# Tuning a nanobody against a DUF7674 protein

The target was a DUF7674 domain-containing protein from Burkholderiales. Its binding site spanned helices and loops, combining a hydrophobic patch with a largely acidic region.

Target sequence: MDPVVALYQSVKEKFPALSVRADAFHKTRWEDMLDIGAEYAWFEALADALNDEMRRGIPYQTHKALFEYIAGAYTAGSTAVKQCIDVSFVENLFWQIPSERCAPYWKAVPSAIKELYLDFHHREP

Starting nanobody (VHH): QVQLVESGGALVQPGGSLRLSCAASGFPVSRFNSRWYRQAPGKEREWVAGMLHVGGFTSYEDSVKGRFTISRDDARNTVYLQMNSLKPEDTAVYYCNVFRRTEYWGQGTQVTVSS

All structures and binding effects described here were computed, not measured. Numbering runs sequentially along each chain and follows no antibody scheme.

In the starting model, the binder's CDR2 loop laid Leu52, Val54 and Phe57 over the patch around target Trp30, Gly37 and Tyr40. Binder Arg31 in CDR1 and Arg100 in CDR3 both formed salt bridges with target Glu91. A script chose the mutations and applied them to the best design so far, called the parent.

## Trial 1: R31N

With R31N, predicted binding was weaker. Binder Arg31 had paired with target Glu91 and rested against Phe120. Asparagine is shorter and neutral, so it would forfeit the salt bridge, although the variant could not be placed reliably.

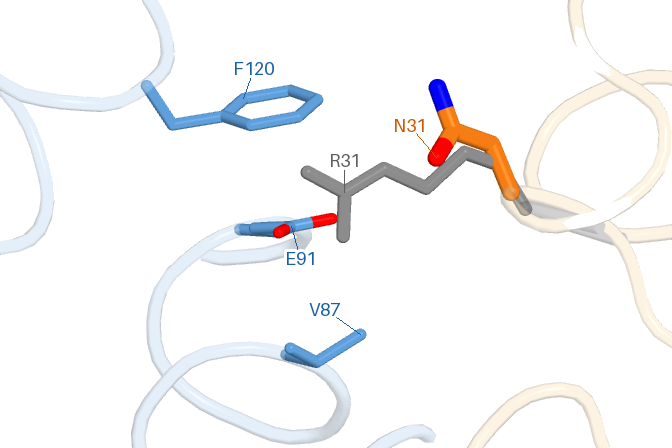
R31N near target Val87, Glu91 and Phe120, with the old side chain gray, the new one orange and target residues blue. The close-ups each come from a single predicted structure, whose polar contacts are dashed; the text follows the consensus of the predictions, so the two can differ.

## Trial 2: R31T and F57Y

Together, R31T and F57Y came out behind in the prediction. Threonine removed the charge facing target Glu91, while tyrosine added a hydroxyl to the ring that had covered target Ile36, Gly37 and Tyr40. No dependable pose emerged, and this trial could not separate the two effects.

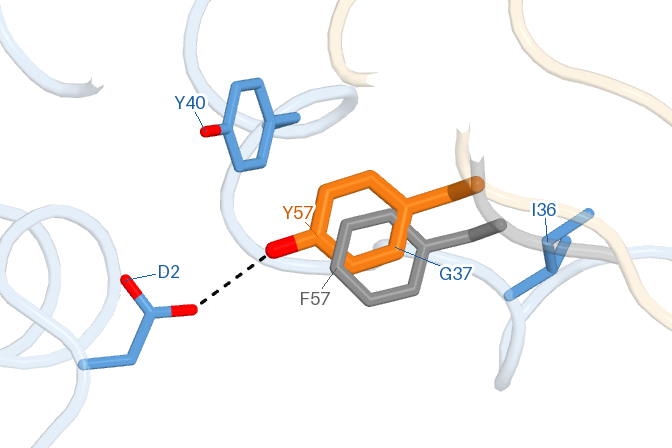
F57Y beside target Asp2, Ile36, Gly37 and Tyr40.

## Trial 3: F57N

F57N was expected to reduce affinity, so the starting design remained the parent. The variant's placement was uncertain, but a small polar amide probably could not replace a broad ring against target Ile36, Gly37 and Tyr40.

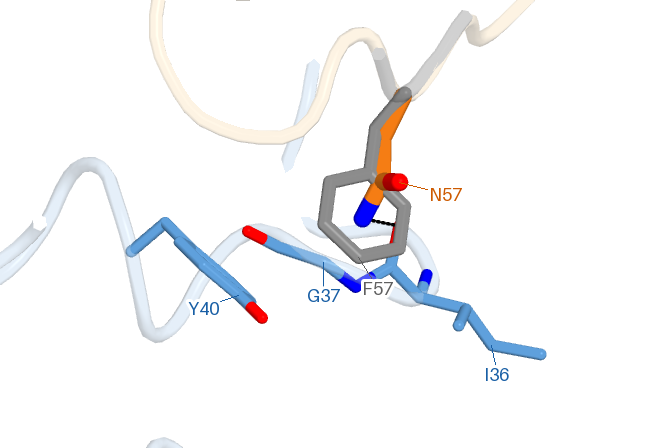
F57N with target Ile36, Gly37 and Tyr40.

## Trial 4: R100K

R100K strengthened predicted binding and was carried forward. Lysine kept the salt bridge to target Glu91 and the backbone-mediated hydrogen bonds with Arg29 and Val87. It gave up target Glu44 but packed against Val87, Glu91 and Asn92.

Elsewhere, binder Arg31 reached target Val87, and binder Ser59 bonded to the backbone of target Met33 and Asp35, while binder Arg35 left Met33. Lysine's smaller charged tip may have let the interface settle better.

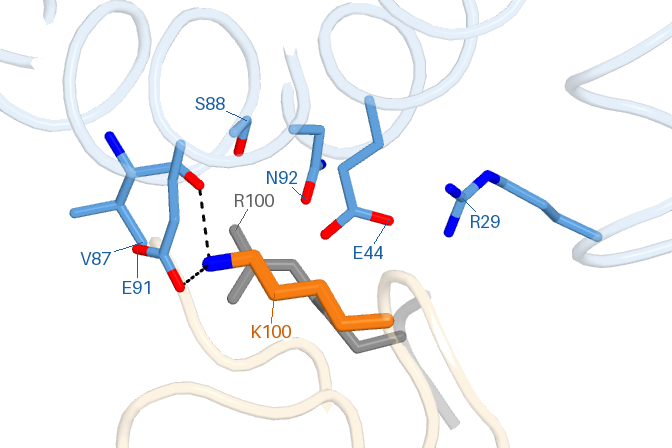
R100K among target Arg29, Glu44, Val87, Ser88, Glu91 and Asn92.

## Trial 5: F57Y

F57Y alone fell behind the new parent in the prediction. Tyrosine preserved the ring's packing and added a hydrogen bond to target Asp2. However, binder Ser59 lost its bond to target Asp35, and binder Arg101 lost a salt bridge to target Glu91. An added hydrogen bond need not be a net gain, since both partners must shed water to form it.

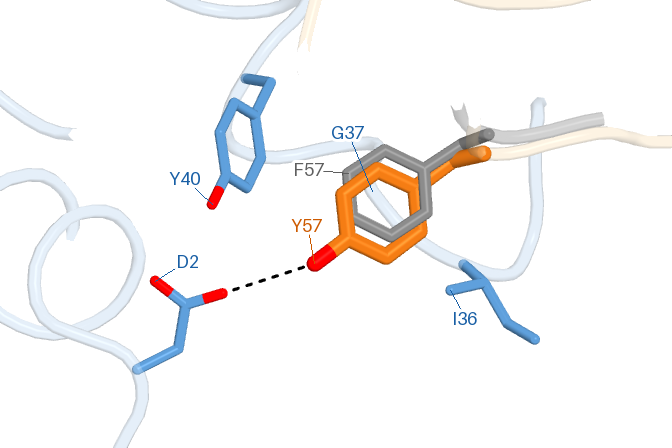
F57Y and target Asp2, Ile36, Gly37 and Tyr40.

## Trial 6: H53S and F99E

The pair H53S and F99E came out ahead in the prediction and entered the parent. Binder His53 had hydrogen-bonded to target Glu44 and leaned on Val87, whereas serine only grazed them. Binder position 99 traded packing on target Trp30 for a salt bridge with Arg29, despite approaching the like charge of Glu44.

Binder Arg31 also gained a salt bridge with target Asp86, and binder Arg35 met target Trp30, while binder Arg101 lost its bridge to target Glu91. The new charge pairs plausibly outweighed the losses, but neither mutation was tested alone.

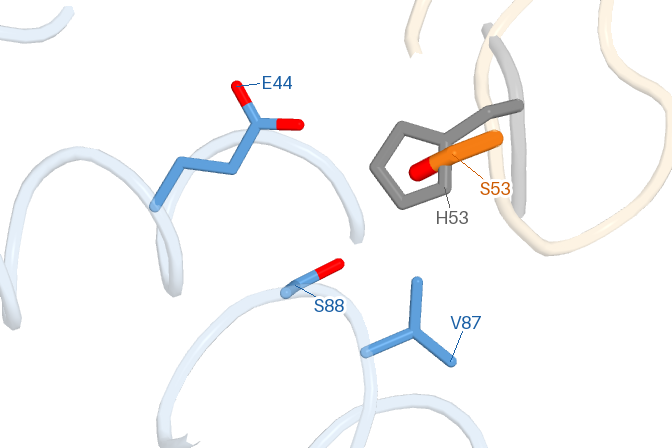
H53S near target Glu44, Val87 and Ser88.

## Trial 7: G55D and K100D

Combining G55D with K100D made predicted binding far weaker and left no trustworthy pose. Binder Gly55 had only brushed target Tyr40, while binder Lys100 had paired with target Glu91. Reversing that charge probably turned attraction into repulsion, though the aspartate at 55 may also have hurt.

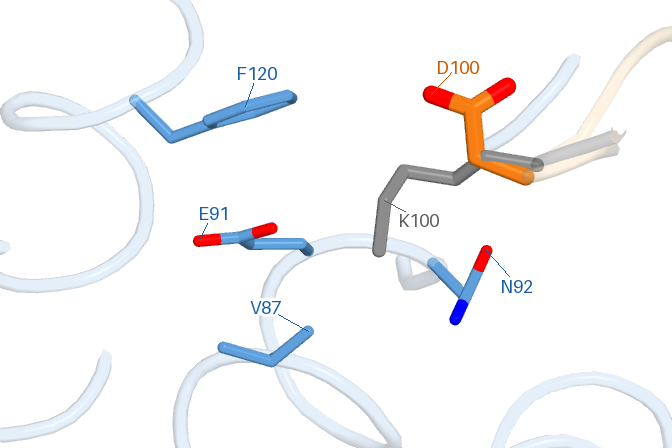
K100D laid onto the parent's pose, with target Val87, Glu91, Asn92 and Phe120.

## Trial 8: P28T and F32S

P28T with F32S was expected to enhance affinity, and both were kept. The original CDR1 residues had scarcely reached target Phe120, and neither replacement held a lasting target contact. The contacts did not explain this gain.

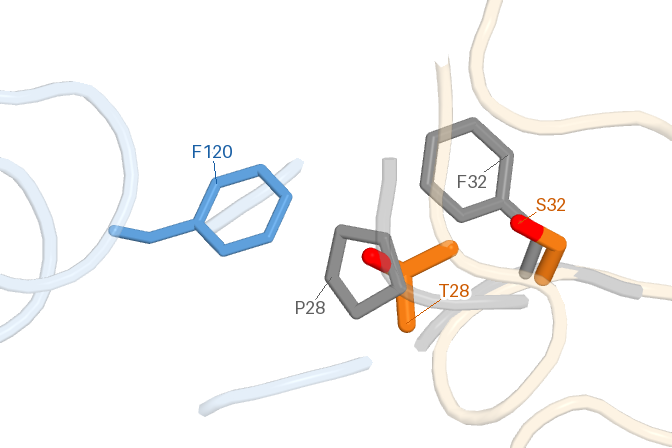
P28T and F32S, shown with target Phe120.

## Trial 9: L52M

L52M came out far behind in the prediction. Methionine retained leucine's contacts with target Trp30, Leu34, Gly37 and Ala41 and added Tyr40, so no missing contact accounted for the drop. Its longer, more flexible chain may have fitted poorly or cost more to immobilize.

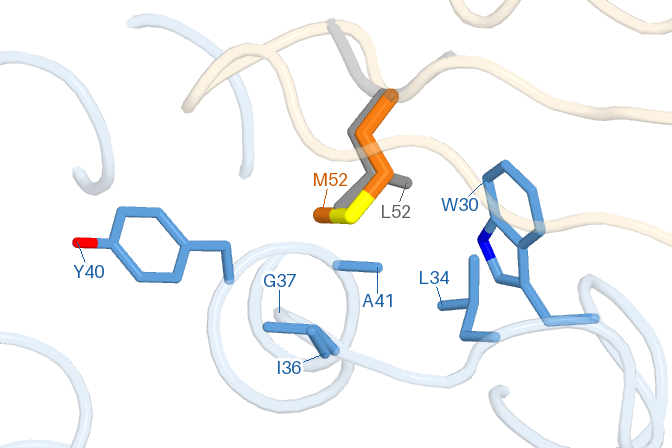
L52M amid target Trp30, Leu34, Ile36, Gly37, Tyr40 and Ala41.

## Trial 10: T102Y

T102Y left predicted binding about the same and was not adopted. Both side chains merely skimmed target Trp95, consistent with a peripheral position. Packing against target Glu91 passed from binder Lys100 to binder Arg101, which also gained a salt bridge there.

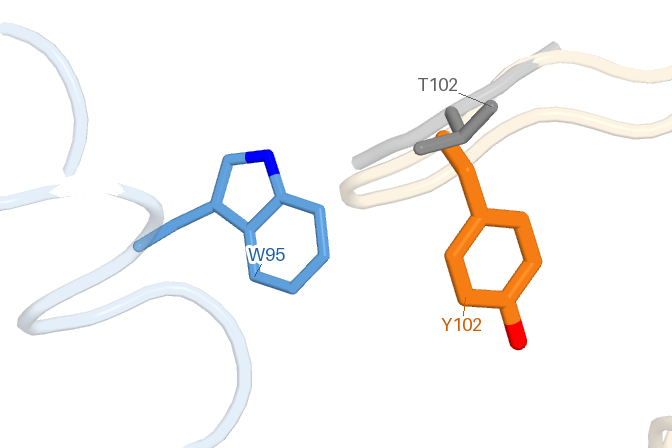
T102Y beside target Trp95.

## Trial 11: F57Y

On the updated parent, F57Y again weakened predicted binding. Tyrosine bonded to target Asp2 and kept the ring's packing, this time with no losses elsewhere. That suggested a cost of the hydroxyl itself, perhaps from partial burial.

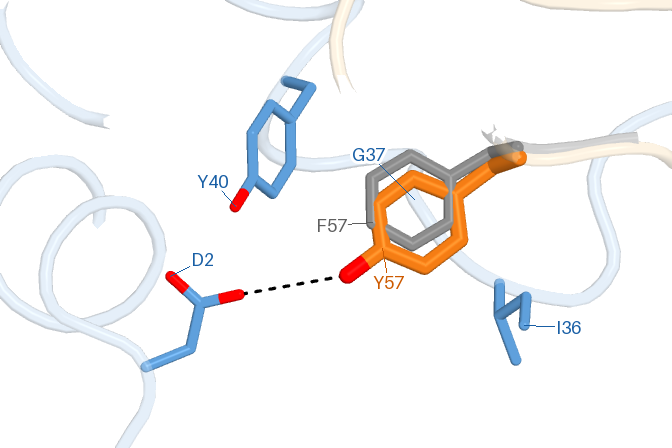
F57Y against target Asp2, Ile36, Gly37 and Tyr40.

## Trial 12: V54H

The prediction put V54H behind the parent. Histidine kept valine's contacts with target Tyr40 and Val87, added Gln83 and Cys84, and hydrogen-bonded to Ser88. Binder Arg101 also bonded to the backbone of target Glu91. Accommodating a larger, polar ring may have cost more than these contacts returned.

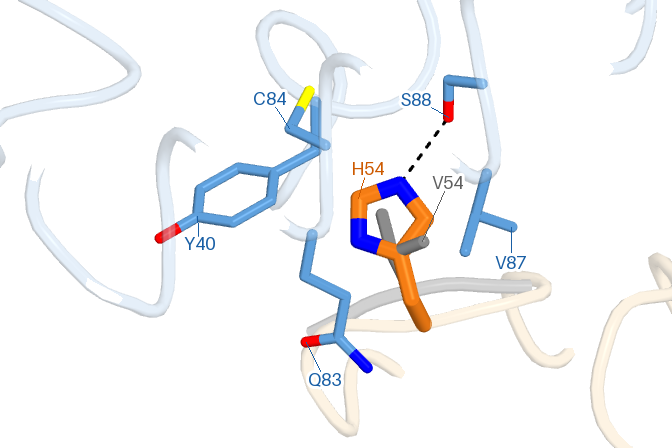
V54H among target Tyr40, Gln83, Cys84, Val87 and Ser88.

## Trial 13: L52I

L52I gave stronger predicted binding and became part of the parent. Isoleucine held target Trp30, Leu34 and Gly37 but released Ala41, while binder Val54 gained target Cys84. Leucine and isoleucine are isomers, so branching nearer the backbone probably suited this patch, where unbranched methionine had fared badly.

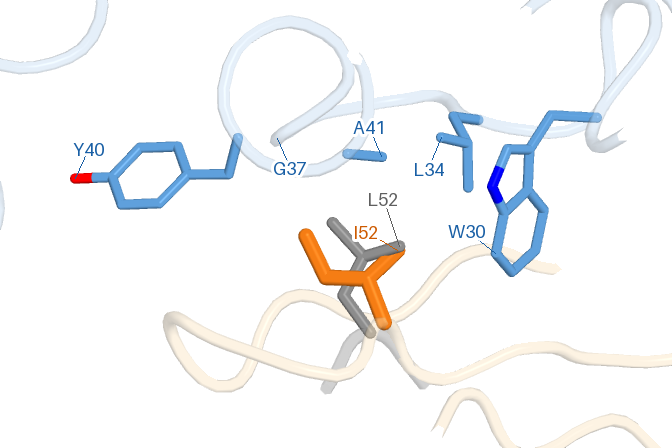
L52I with target Trp30, Leu34, Gly37, Tyr40 and Ala41.

## Trial 14: R101G

R101G came out roughly level in the prediction, and the parent stood. Arginine had rested on target Asn92 and Trp95, which glycine hardly reached. That packing apparently contributed little overall.

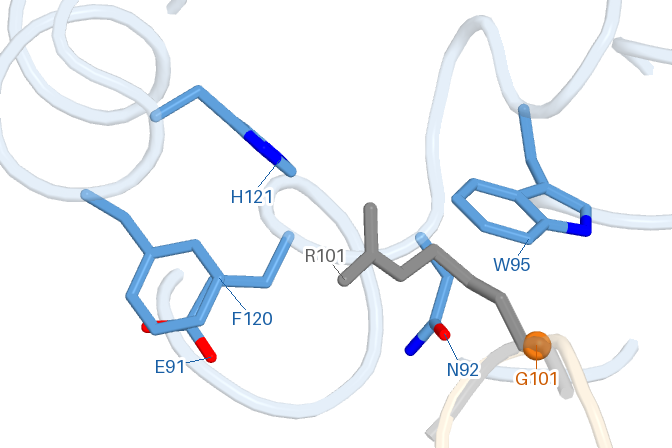
R101G near target Glu91, Asn92, Trp95, Phe120 and His121.

## Trial 15: S53G and G55T

S53G plus G55T was expected to reduce affinity sharply. Binder Ser53 by now hydrogen-bonded to target Glu44, a bond that glycine lost. Binder Thr55 settled against target Tyr40, while binder Val54 lost both Tyr40 and Cys84.

New contacts from binder Ile52 to target Ala41, and from binder Lys100 to target Arg29 and Glu44, did not compensate. The missing hydroxyl, crowding by threonine, or both could have disturbed CDR2.

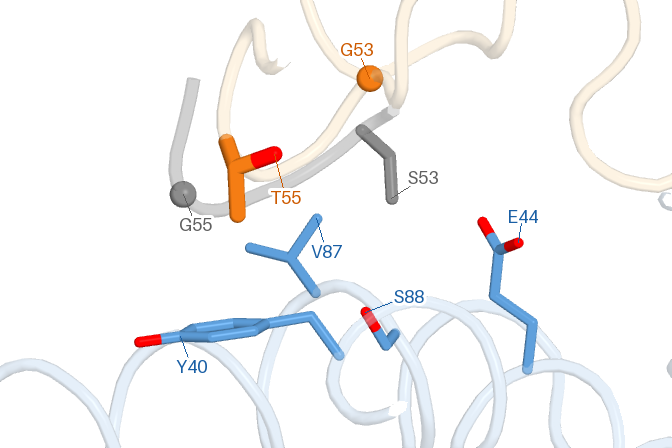
S53G and G55T with target Tyr40, Glu44, Val87 and Ser88.

## Trial 16: I52L and K100R

The double reversion I52L and K100R weakened predicted binding. Leucine regained target Ala41, while binder Val54 lost target Cys84. Arginine kept the bridge to target Glu91 and reached Phe120, but lacked lysine's bond to the Val87 backbone. Although binder Arg101 also gained a bridge to target Glu91, the outcome agreed with the earlier single mutations.

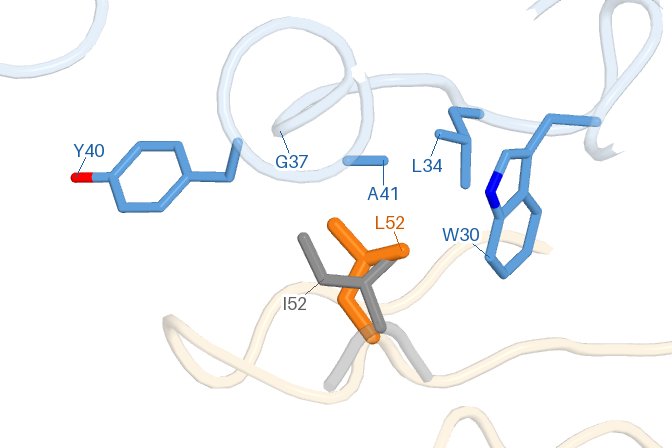
I52L beside target Trp30, Leu34, Gly37, Tyr40 and Ala41.

## Trial 17: R101W

Expected affinity was essentially unchanged by R101W, which was not kept. Tryptophan retained target Trp95 and exchanged Asn92 for Phe120 and His121, while binder Glu99 and Lys100 gained contacts with target Arg29. As with glycine, this suggested a tolerant position.

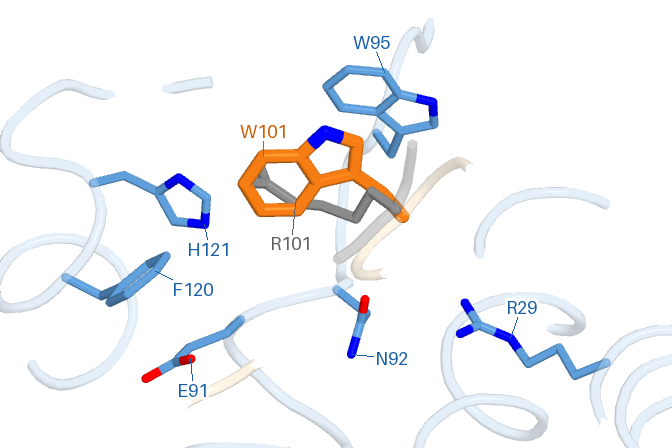
R101W with target Arg29, Glu91, Asn92, Trp95, Phe120 and His121.

## The final design: P28T, F32S, L52I, H53S, F99E and R100K

The best design was the one reached in trial 13. It came out far ahead of the start in the prediction, with a confidently modelled interface.

Final sequence: QVQLVESGGALVQPGGSLRLSCAASGFTVSRSNSRWYRQAPGKEREWVAGMISVGGFTSYEDSVKGRFTISRDDARNTVYLQMNSLKPEDTAVYYCNVEKRTEYWGQGTQVTVSS

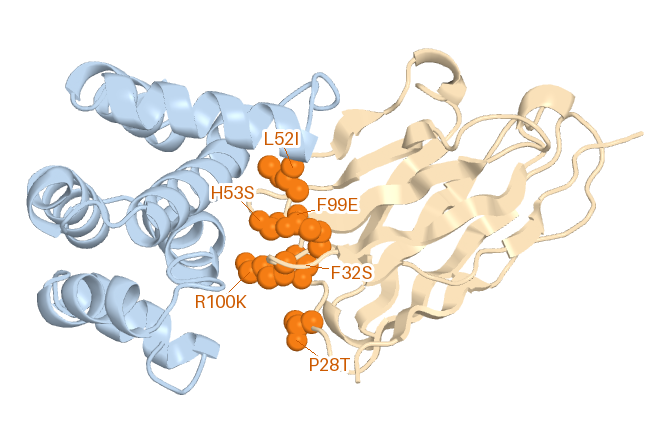
The final complex, with the target pale blue, the binder pale orange and the mutated side chains as orange spheres.

## What this target wants from a binder

On the hydrophobic patch, the predictions favored closely fitting nonpolar side chains: binder Ile52 against target Trp30, Leu34 and Gly37, binder Val54 against target Tyr40 and Val87, and binder Phe57 over target Ile36, Gly37 and Tyr40.

They also favored complementary charges, with binder Arg31 facing target Asp86 and Glu91, and binder Lys100 facing target Glu91. Binder Ser53 and Glu99, favored as a pair, engaged target Glu44 and Arg29 respectively. Small polar residues at binder positions 28 and 32 helped jointly for unclear reasons, while 101 and 102 tolerated the substitutions tried.

The predictions argued against removing the binder's charge at 31, and against methionine at 52, histidine at 54, and tyrosine or asparagine at 57. They strongly disfavored aspartates at 55 and 100 together, and Gly53 combined with Thr55. Matching shape and charge appeared to matter more than accumulating contacts.